The surface this binder covered was formed by two helices and the loop between them, a stretch where acidic side chains lay among polar and nonpolar ones. It belonged to a DUF2564 domain-containing protein from Bacillales, and the binder was a helical miniprotein of 68 residues. Every structure here was modelled, and every outcome was a prediction drawn from such models, with nothing measured.

The target sequence: MTQSDSSRQSQNPISSAQNSVENVHRAVSHALSHPTSQTLDEAQNAINKAEKSVDQATMHSDSSAVQQLAQELTEEEARLQNNQ

The starting binder: SSEEEEIRRFEQEIEEILSSFPPEEQAEALRAYLTIALRAGPSREGRRRALIRFRAYLYGRRRRAAAQ

Predicted structure:
């Protein structure tokens, strides 16, 4: 079954966090490939946004999906920090 | 208070999980914790959020290691 109509009407914190962490991965990878003040700022902004979504997800659930997102986000932060 | 007791329970659980990692990985995780904690700030709510987030990170890291 494709996405149900109800998925557009309610988003859970895990889906929001998943989207945000995917965006972080793309923004960090871009900043590391093309390091400018603008790409680095955009990567940091994506991280700040994802931090809020992952915080909500960890308060909502401690499932393996949330644990994976927390691990992935923290690794992306380290990637950006260690390669500047 | 019950919030302070919850924080201590998180701290105990975190210490147990962290001690299961090799020492080199413990150092890496502690550096990650510093970043998480600084972002969350020094308030009790900030500390609680930082511990919850760090706990999730440690479990995620352990799960990834077990899958290898």

The binder met the target mainly through its third helix. Its R49 and I52 rested on the target's M59 and T58, while its R53 and R55 formed salt bridges with the target's E51 and D62. Farther along, the binder's Y57, Y59 and R63 lay against polar side chains. From helix 2, its R39 reached the target's E51 and E77. This design was our first running best.

Step 1, I52L/R53A/G60L, was computed to be strongly unfavorable. The binder's R53 had paired with the target's E51, leaned on V54 and hydrogen-bonded to T74, a reach that alanine cannot match. The binder's G60 had grazed the target's Q67, Q68 and Q71, so leucine may have crowded that spot. The variant could not be placed reliably on the target, and no single edit could be blamed.

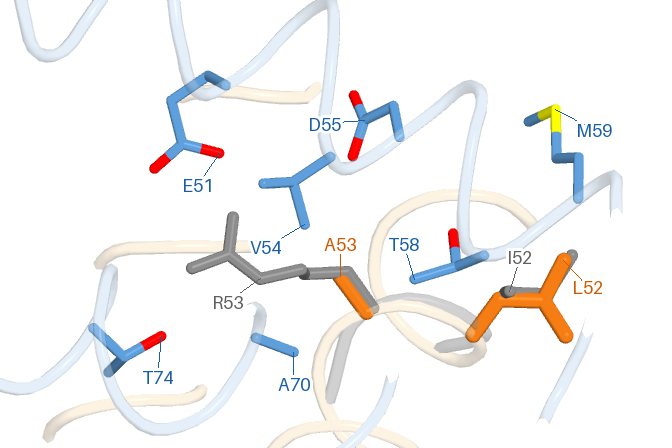
R53A and I52L laid onto the earlier pose near target E51, V54, T58 and T74, with old side chains gray, new ones orange and target residues blue. The close-ups each come from a single predicted structure, whose polar contacts are dashed; a bond that most other predictions lack is treated as absent in the text.

Step 2 made I52L alone, and it was computed to be favorable. On helix 3, isoleucine had sat against the target's T58, whereas leucine sat against M59. The two are the same size, but leucine branches farther from the backbone, which may have suited the flexible methionine, and it generally fits better in a helix. I52L was carried forward into the running best.

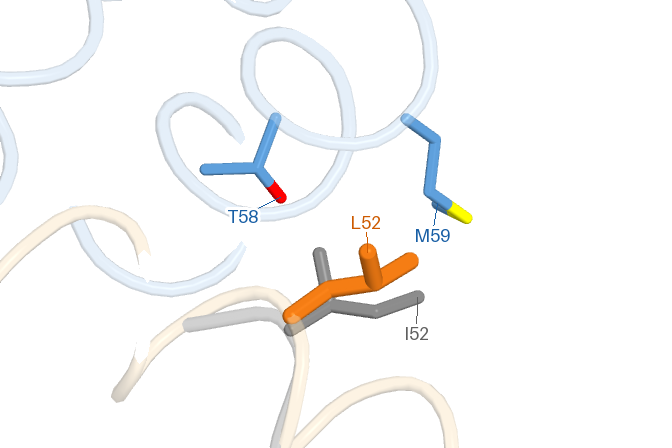
I52L beside target T58 and M59.

In step 3, R39P was computed to be highly unfavorable. The arginine on helix 2 had lain along the target's E51 and made salt bridges with E51 and E77. With proline, no dependable binding arrangement emerged. Proline has no charge to offer those glutamates, and it may also have distorted the helix.

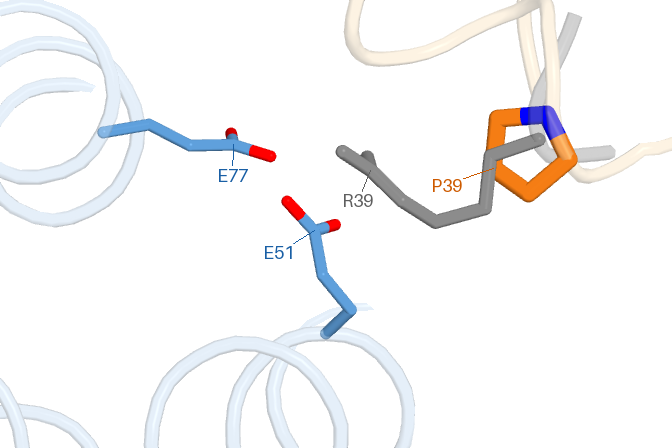
R39P laid onto the earlier pose, with target E51 and E77.

Step 4 combined A32L/R39E/R64E, with a computed effect that was strongly unfavorable. The binder's A32 had only brushed the target's T74, but R39 had paired with target E51 and E77, and R64, late in helix 3, with target E75. The variant's position was left uncertain. Both charge reversals would set acid against acid, making repulsion a likely contributor.

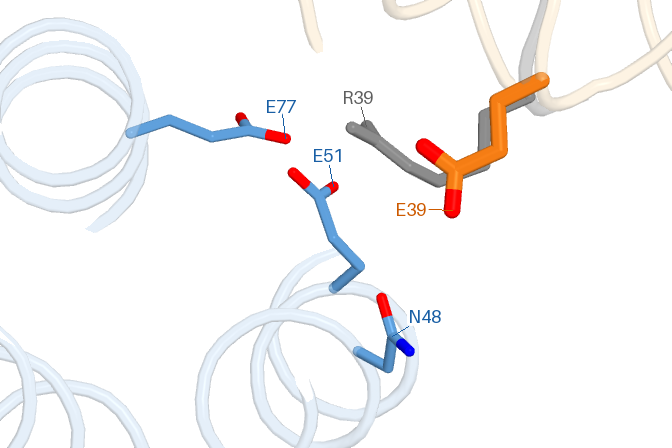
R39E superimposed on the earlier pose, near target N48, E51 and E77.

For step 5, A56Y, the prediction was very unfavorable. The binder's A56 sat midway along helix 3, in light contact with the target's T58, Q67 and A70. Such light contact might suggest room to spare, yet tyrosine gave no credible complex. Its ring was probably too large for the space between the helices.

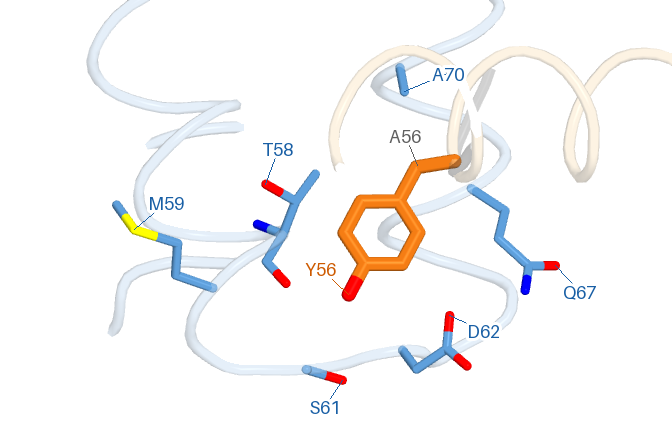
A56Y laid onto the earlier pose, among target residues including T58, Q67 and A70.

I36M/R53M/R63Y, in step 6, was computed to be heavily unfavorable. The binder's I36 had skimmed the target's T74, and its R63 had rested on S64. Its R53 had been more involved, holding the target's E51, V54 and T74 while also touching A70 and hydrogen-bonding to its backbone. Losing that polar network was a plausible reason the variant found no reliable placement, though the other edits may have shared in it.

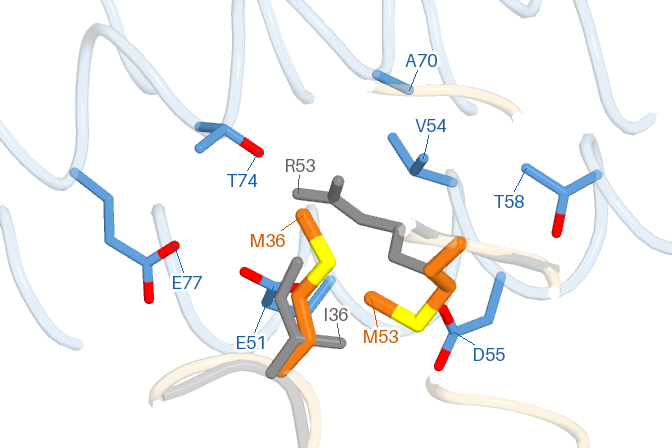
R53M and I36M on the earlier pose, with target E51, V54, A70 and T74.

Step 7 tried A56M, which was computed to be strongly unfavorable. Where alanine had just reached the target's T58, Q67 and A70, methionine left the binding geometry unresolved. A flexible chain had now fared as poorly as a rigid ring, which suggested that size was the difficulty at this position.

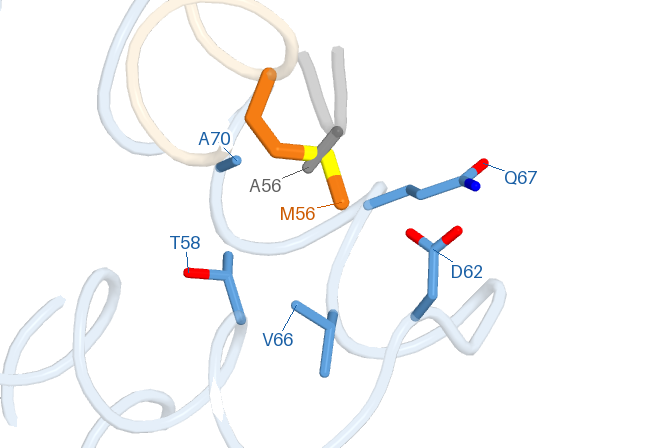
A56M with target T58, D62, V66, Q67 and A70.

Step 8 brought R55Y/R61Y/R64S, and the computed result was sharply unfavorable. In the running best, the binder's R55 and R61 only grazed the target's D62 and Q71, respectively, while R64 held its salt bridge with target E75. The variant gave no trustworthy contacts to compare. Taking three positive charges off helix 3 may have reduced its attraction to this acidic surface.

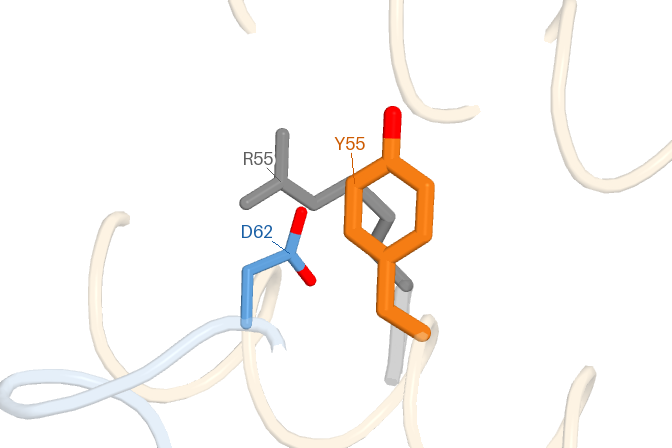
R55Y laid onto the earlier pose beside target D62.

In step 9, R55Y by itself was computed to be strongly unfavorable. The arginine's faint contact with the target's D62 hardly explained why the variant could not be docked with any certainty. Perhaps its charge mattered over a longer distance, or tyrosine fitted poorly beside the loop.

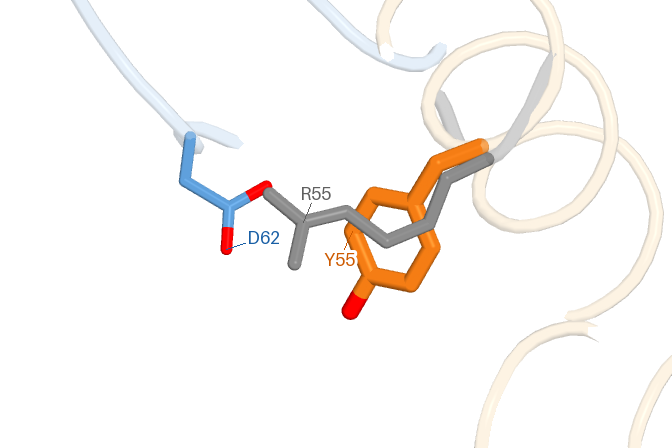
The single edit R55Y on the earlier pose, with target D62.

Step 10, R55H/Y57H/R64L, was computed to be highly unfavorable. The binder's Y57 had spread its ring across the target's A70, Q71 and T74, and the smaller histidine would probably cover less of that patch. Histidine at 55 would be mostly uncharged near target D62, and leucine at 64 could not pair with target E75. With no settled model of the complex, these costs could not be separated.

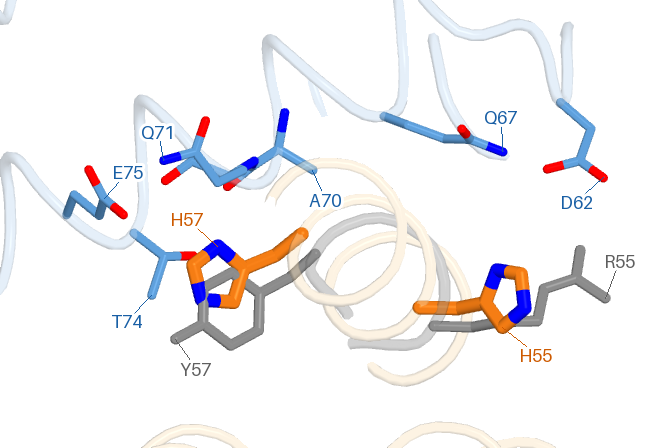
Y57H and R55H superimposed on the earlier pose, near target D62, A70, Q71 and T74.

With R53V/Y57I/Y59Q in step 11, the prediction was strongly unfavorable. The edits replaced the binder's R53, with its polar network, along with the rings that had rested on the target's A70, Q71 and T74 and on its Q67. No convincing complex resulted. Valine and isoleucine both branch close to the backbone, so they may have destabilized helix 3 as well as shortening its reach.

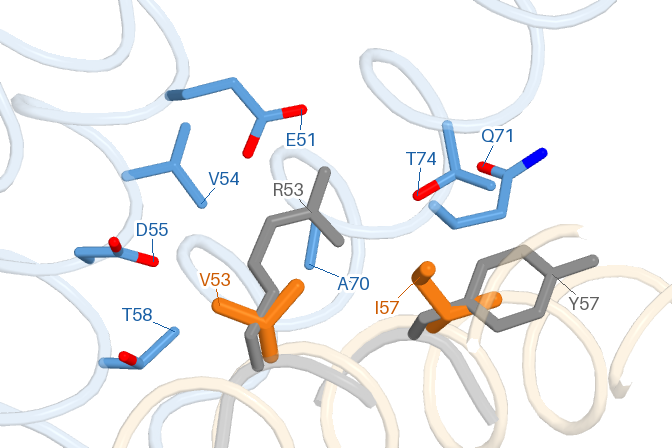
R53V and Y57I laid onto the earlier pose, with target E51, V54, A70, Q71 and T74.

Step 12 isolated R53M, and this was computed to be very unfavorable. Methionine keeps much of arginine's nonpolar length, but it cannot form the salt bridge to the target's E51 or donate hydrogen bonds to T74 and the A70 backbone. This edit alone left the binder without a reliable placement, which pointed to the charged tip of R53 as the important part.

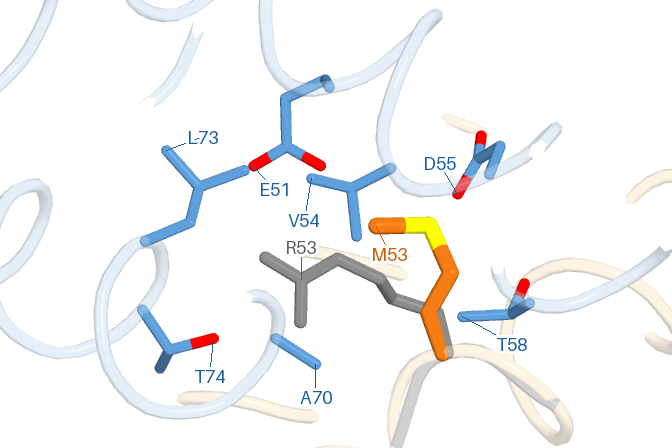
R53M on the earlier pose, facing target E51, V54, A70 and T74.

R39H, in step 13, was computed to be unfavorable. Histidine still lay against the target's E51 and hydrogen-bonded to it, but the salt bridges from position 39 to E51 and E77 were gone. The binder's R53 picked up a salt bridge with target E77 while losing its hold on A70. Keeping a polar contact may explain why histidine cost less than proline had, though arginine remained the preferred residue.

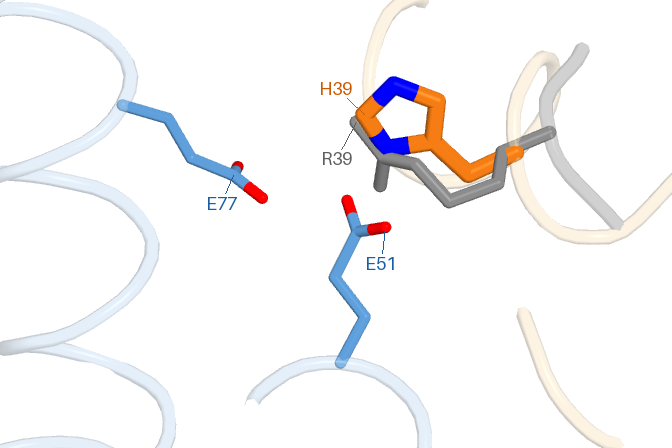
R39H beside target E51 and E77.

Step 14 joined R49F/A56Y/R64E and was computed to be strongly unfavorable. The binder's R49 had leaned on the target's M59, A56 had sat close to the target's helices, and R64 had paired with target E75. The new contacts could not be established. Since A56Y alone had already been very damaging, this step said little about phenylalanine at 49.

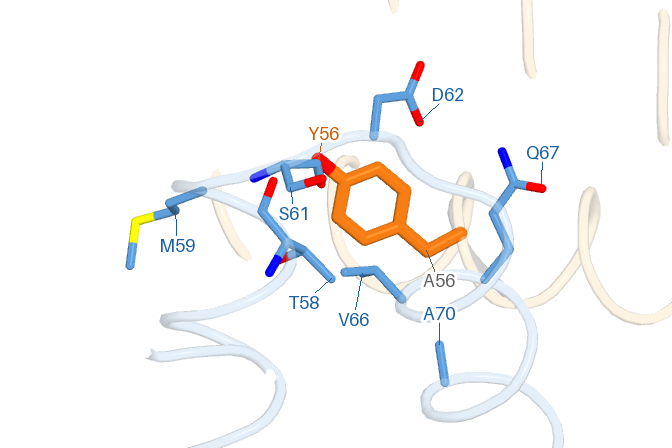
A56Y superimposed on the earlier pose, near target T58, M59, Q67 and A70.

In step 15, F10L/R49M/Y59K was computed to be favorable. The binder's M49 kept the contact with target M59 and also lay against D55. At binder position 59, lysine stayed against the target's Q67 and added a salt bridge with D62, a natural match for that acidic loop residue. Position 10, on helix 1, had no consistent target contact before or after.

Elsewhere, the binder's R53 traded its salt bridge with target E51 for one with D55 and let go of A70, while the binder's E13 came near the like-charged target D62. The new packing and charge pairing plausibly outweighed those costs, but none of the edits was tested alone. All three joined I52L in the running best.

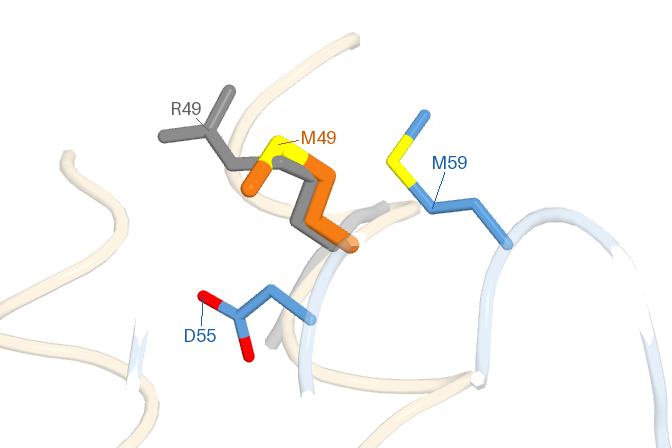
R49M with target D55 and M59.

Step 16, I14L/R53I/R63L, had a computed effect that was heavily unfavorable. In the running best, the binder's R53 paired with the target's D55 and E77, touched V54 and hydrogen-bonded to T74. Its R63 rested on target S64, while I14 made no lasting contact. The variant could not be positioned dependably, consistent with every other replacement of R53, although the accompanying edits may have contributed.

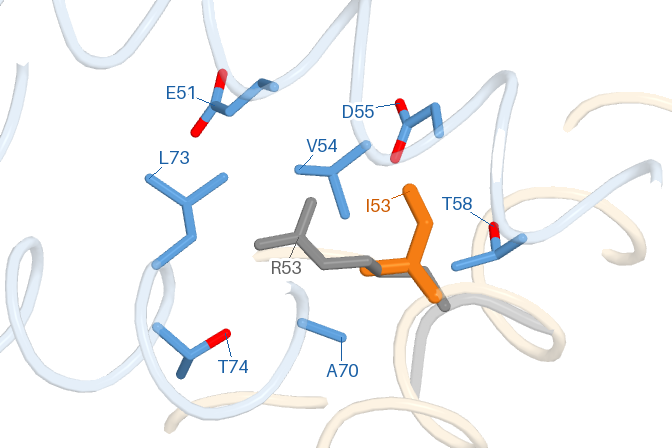
R53I laid onto the earlier pose, among target residues including V54, D55 and T74.

Step 17 made R48K/R55K/Y57H, which was computed to be strongly unfavorable. The binder's R48 had only brushed the target's M59, R55 was again forming a salt bridge with target D62, and Y57 had covered target A70, Q71 and T74. The lysines preserved the charge, yet no clear binding arrangement survived. Arginine's reach and shape, tyrosine's broad ring, or both may have been needed.

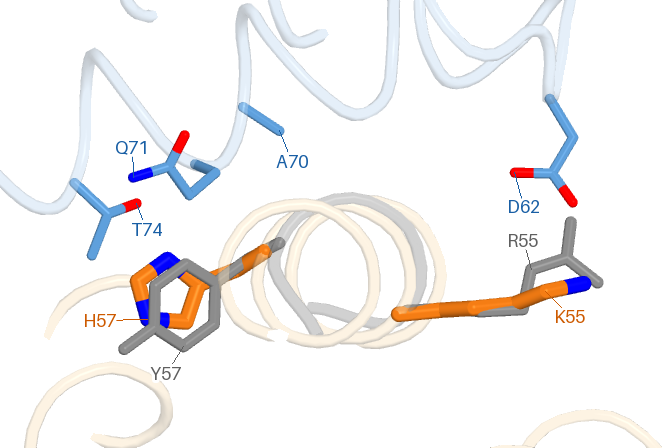
Y57H and R55K on the earlier pose, with target D62, A70, Q71 and T74.

The best design overall was therefore the one from step 15. It carried F10L/R49M/I52L/Y59K and was computed to be far more favorable than the start, with a confidently predicted interface.

Its sequence: SSEEEEIRRLEQEIEEILSSFPPEEQAEALRAYLTIALRAGPSREGRRMALLRFRAYLKGRRRRAAAQ

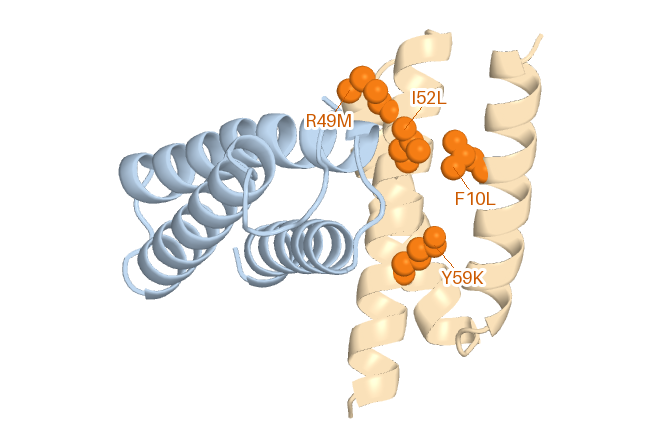
The whole final complex, with the target pale blue, the binder pale orange and the side chains that differ from the start shown as orange spheres.

So what did this target want from a binder? The predictions favored a helix that met its acidic residues with long, positive side chains, supported from the neighboring helix. Single edits made the clearest case for arginine at binder positions 39, facing target E51 and E77, 53, facing D55 and E77, and 55, beside D62. The binder's K59 and R64 added pairings with target D62 and E75, though those positions were only edited in combination.

Among the charges, the predictions favored leucine at binder position 52 against the target's M59. The best design also had methionine at 49 on that same residue and tyrosine at 57 across target A70, Q71 and T74. The things to avoid were a bulky side chain in place of the binder's A56, proline at 39, the loss of arginine at 39, 53 or 55 and, on less direct evidence, acidic side chains facing the target's glutamates.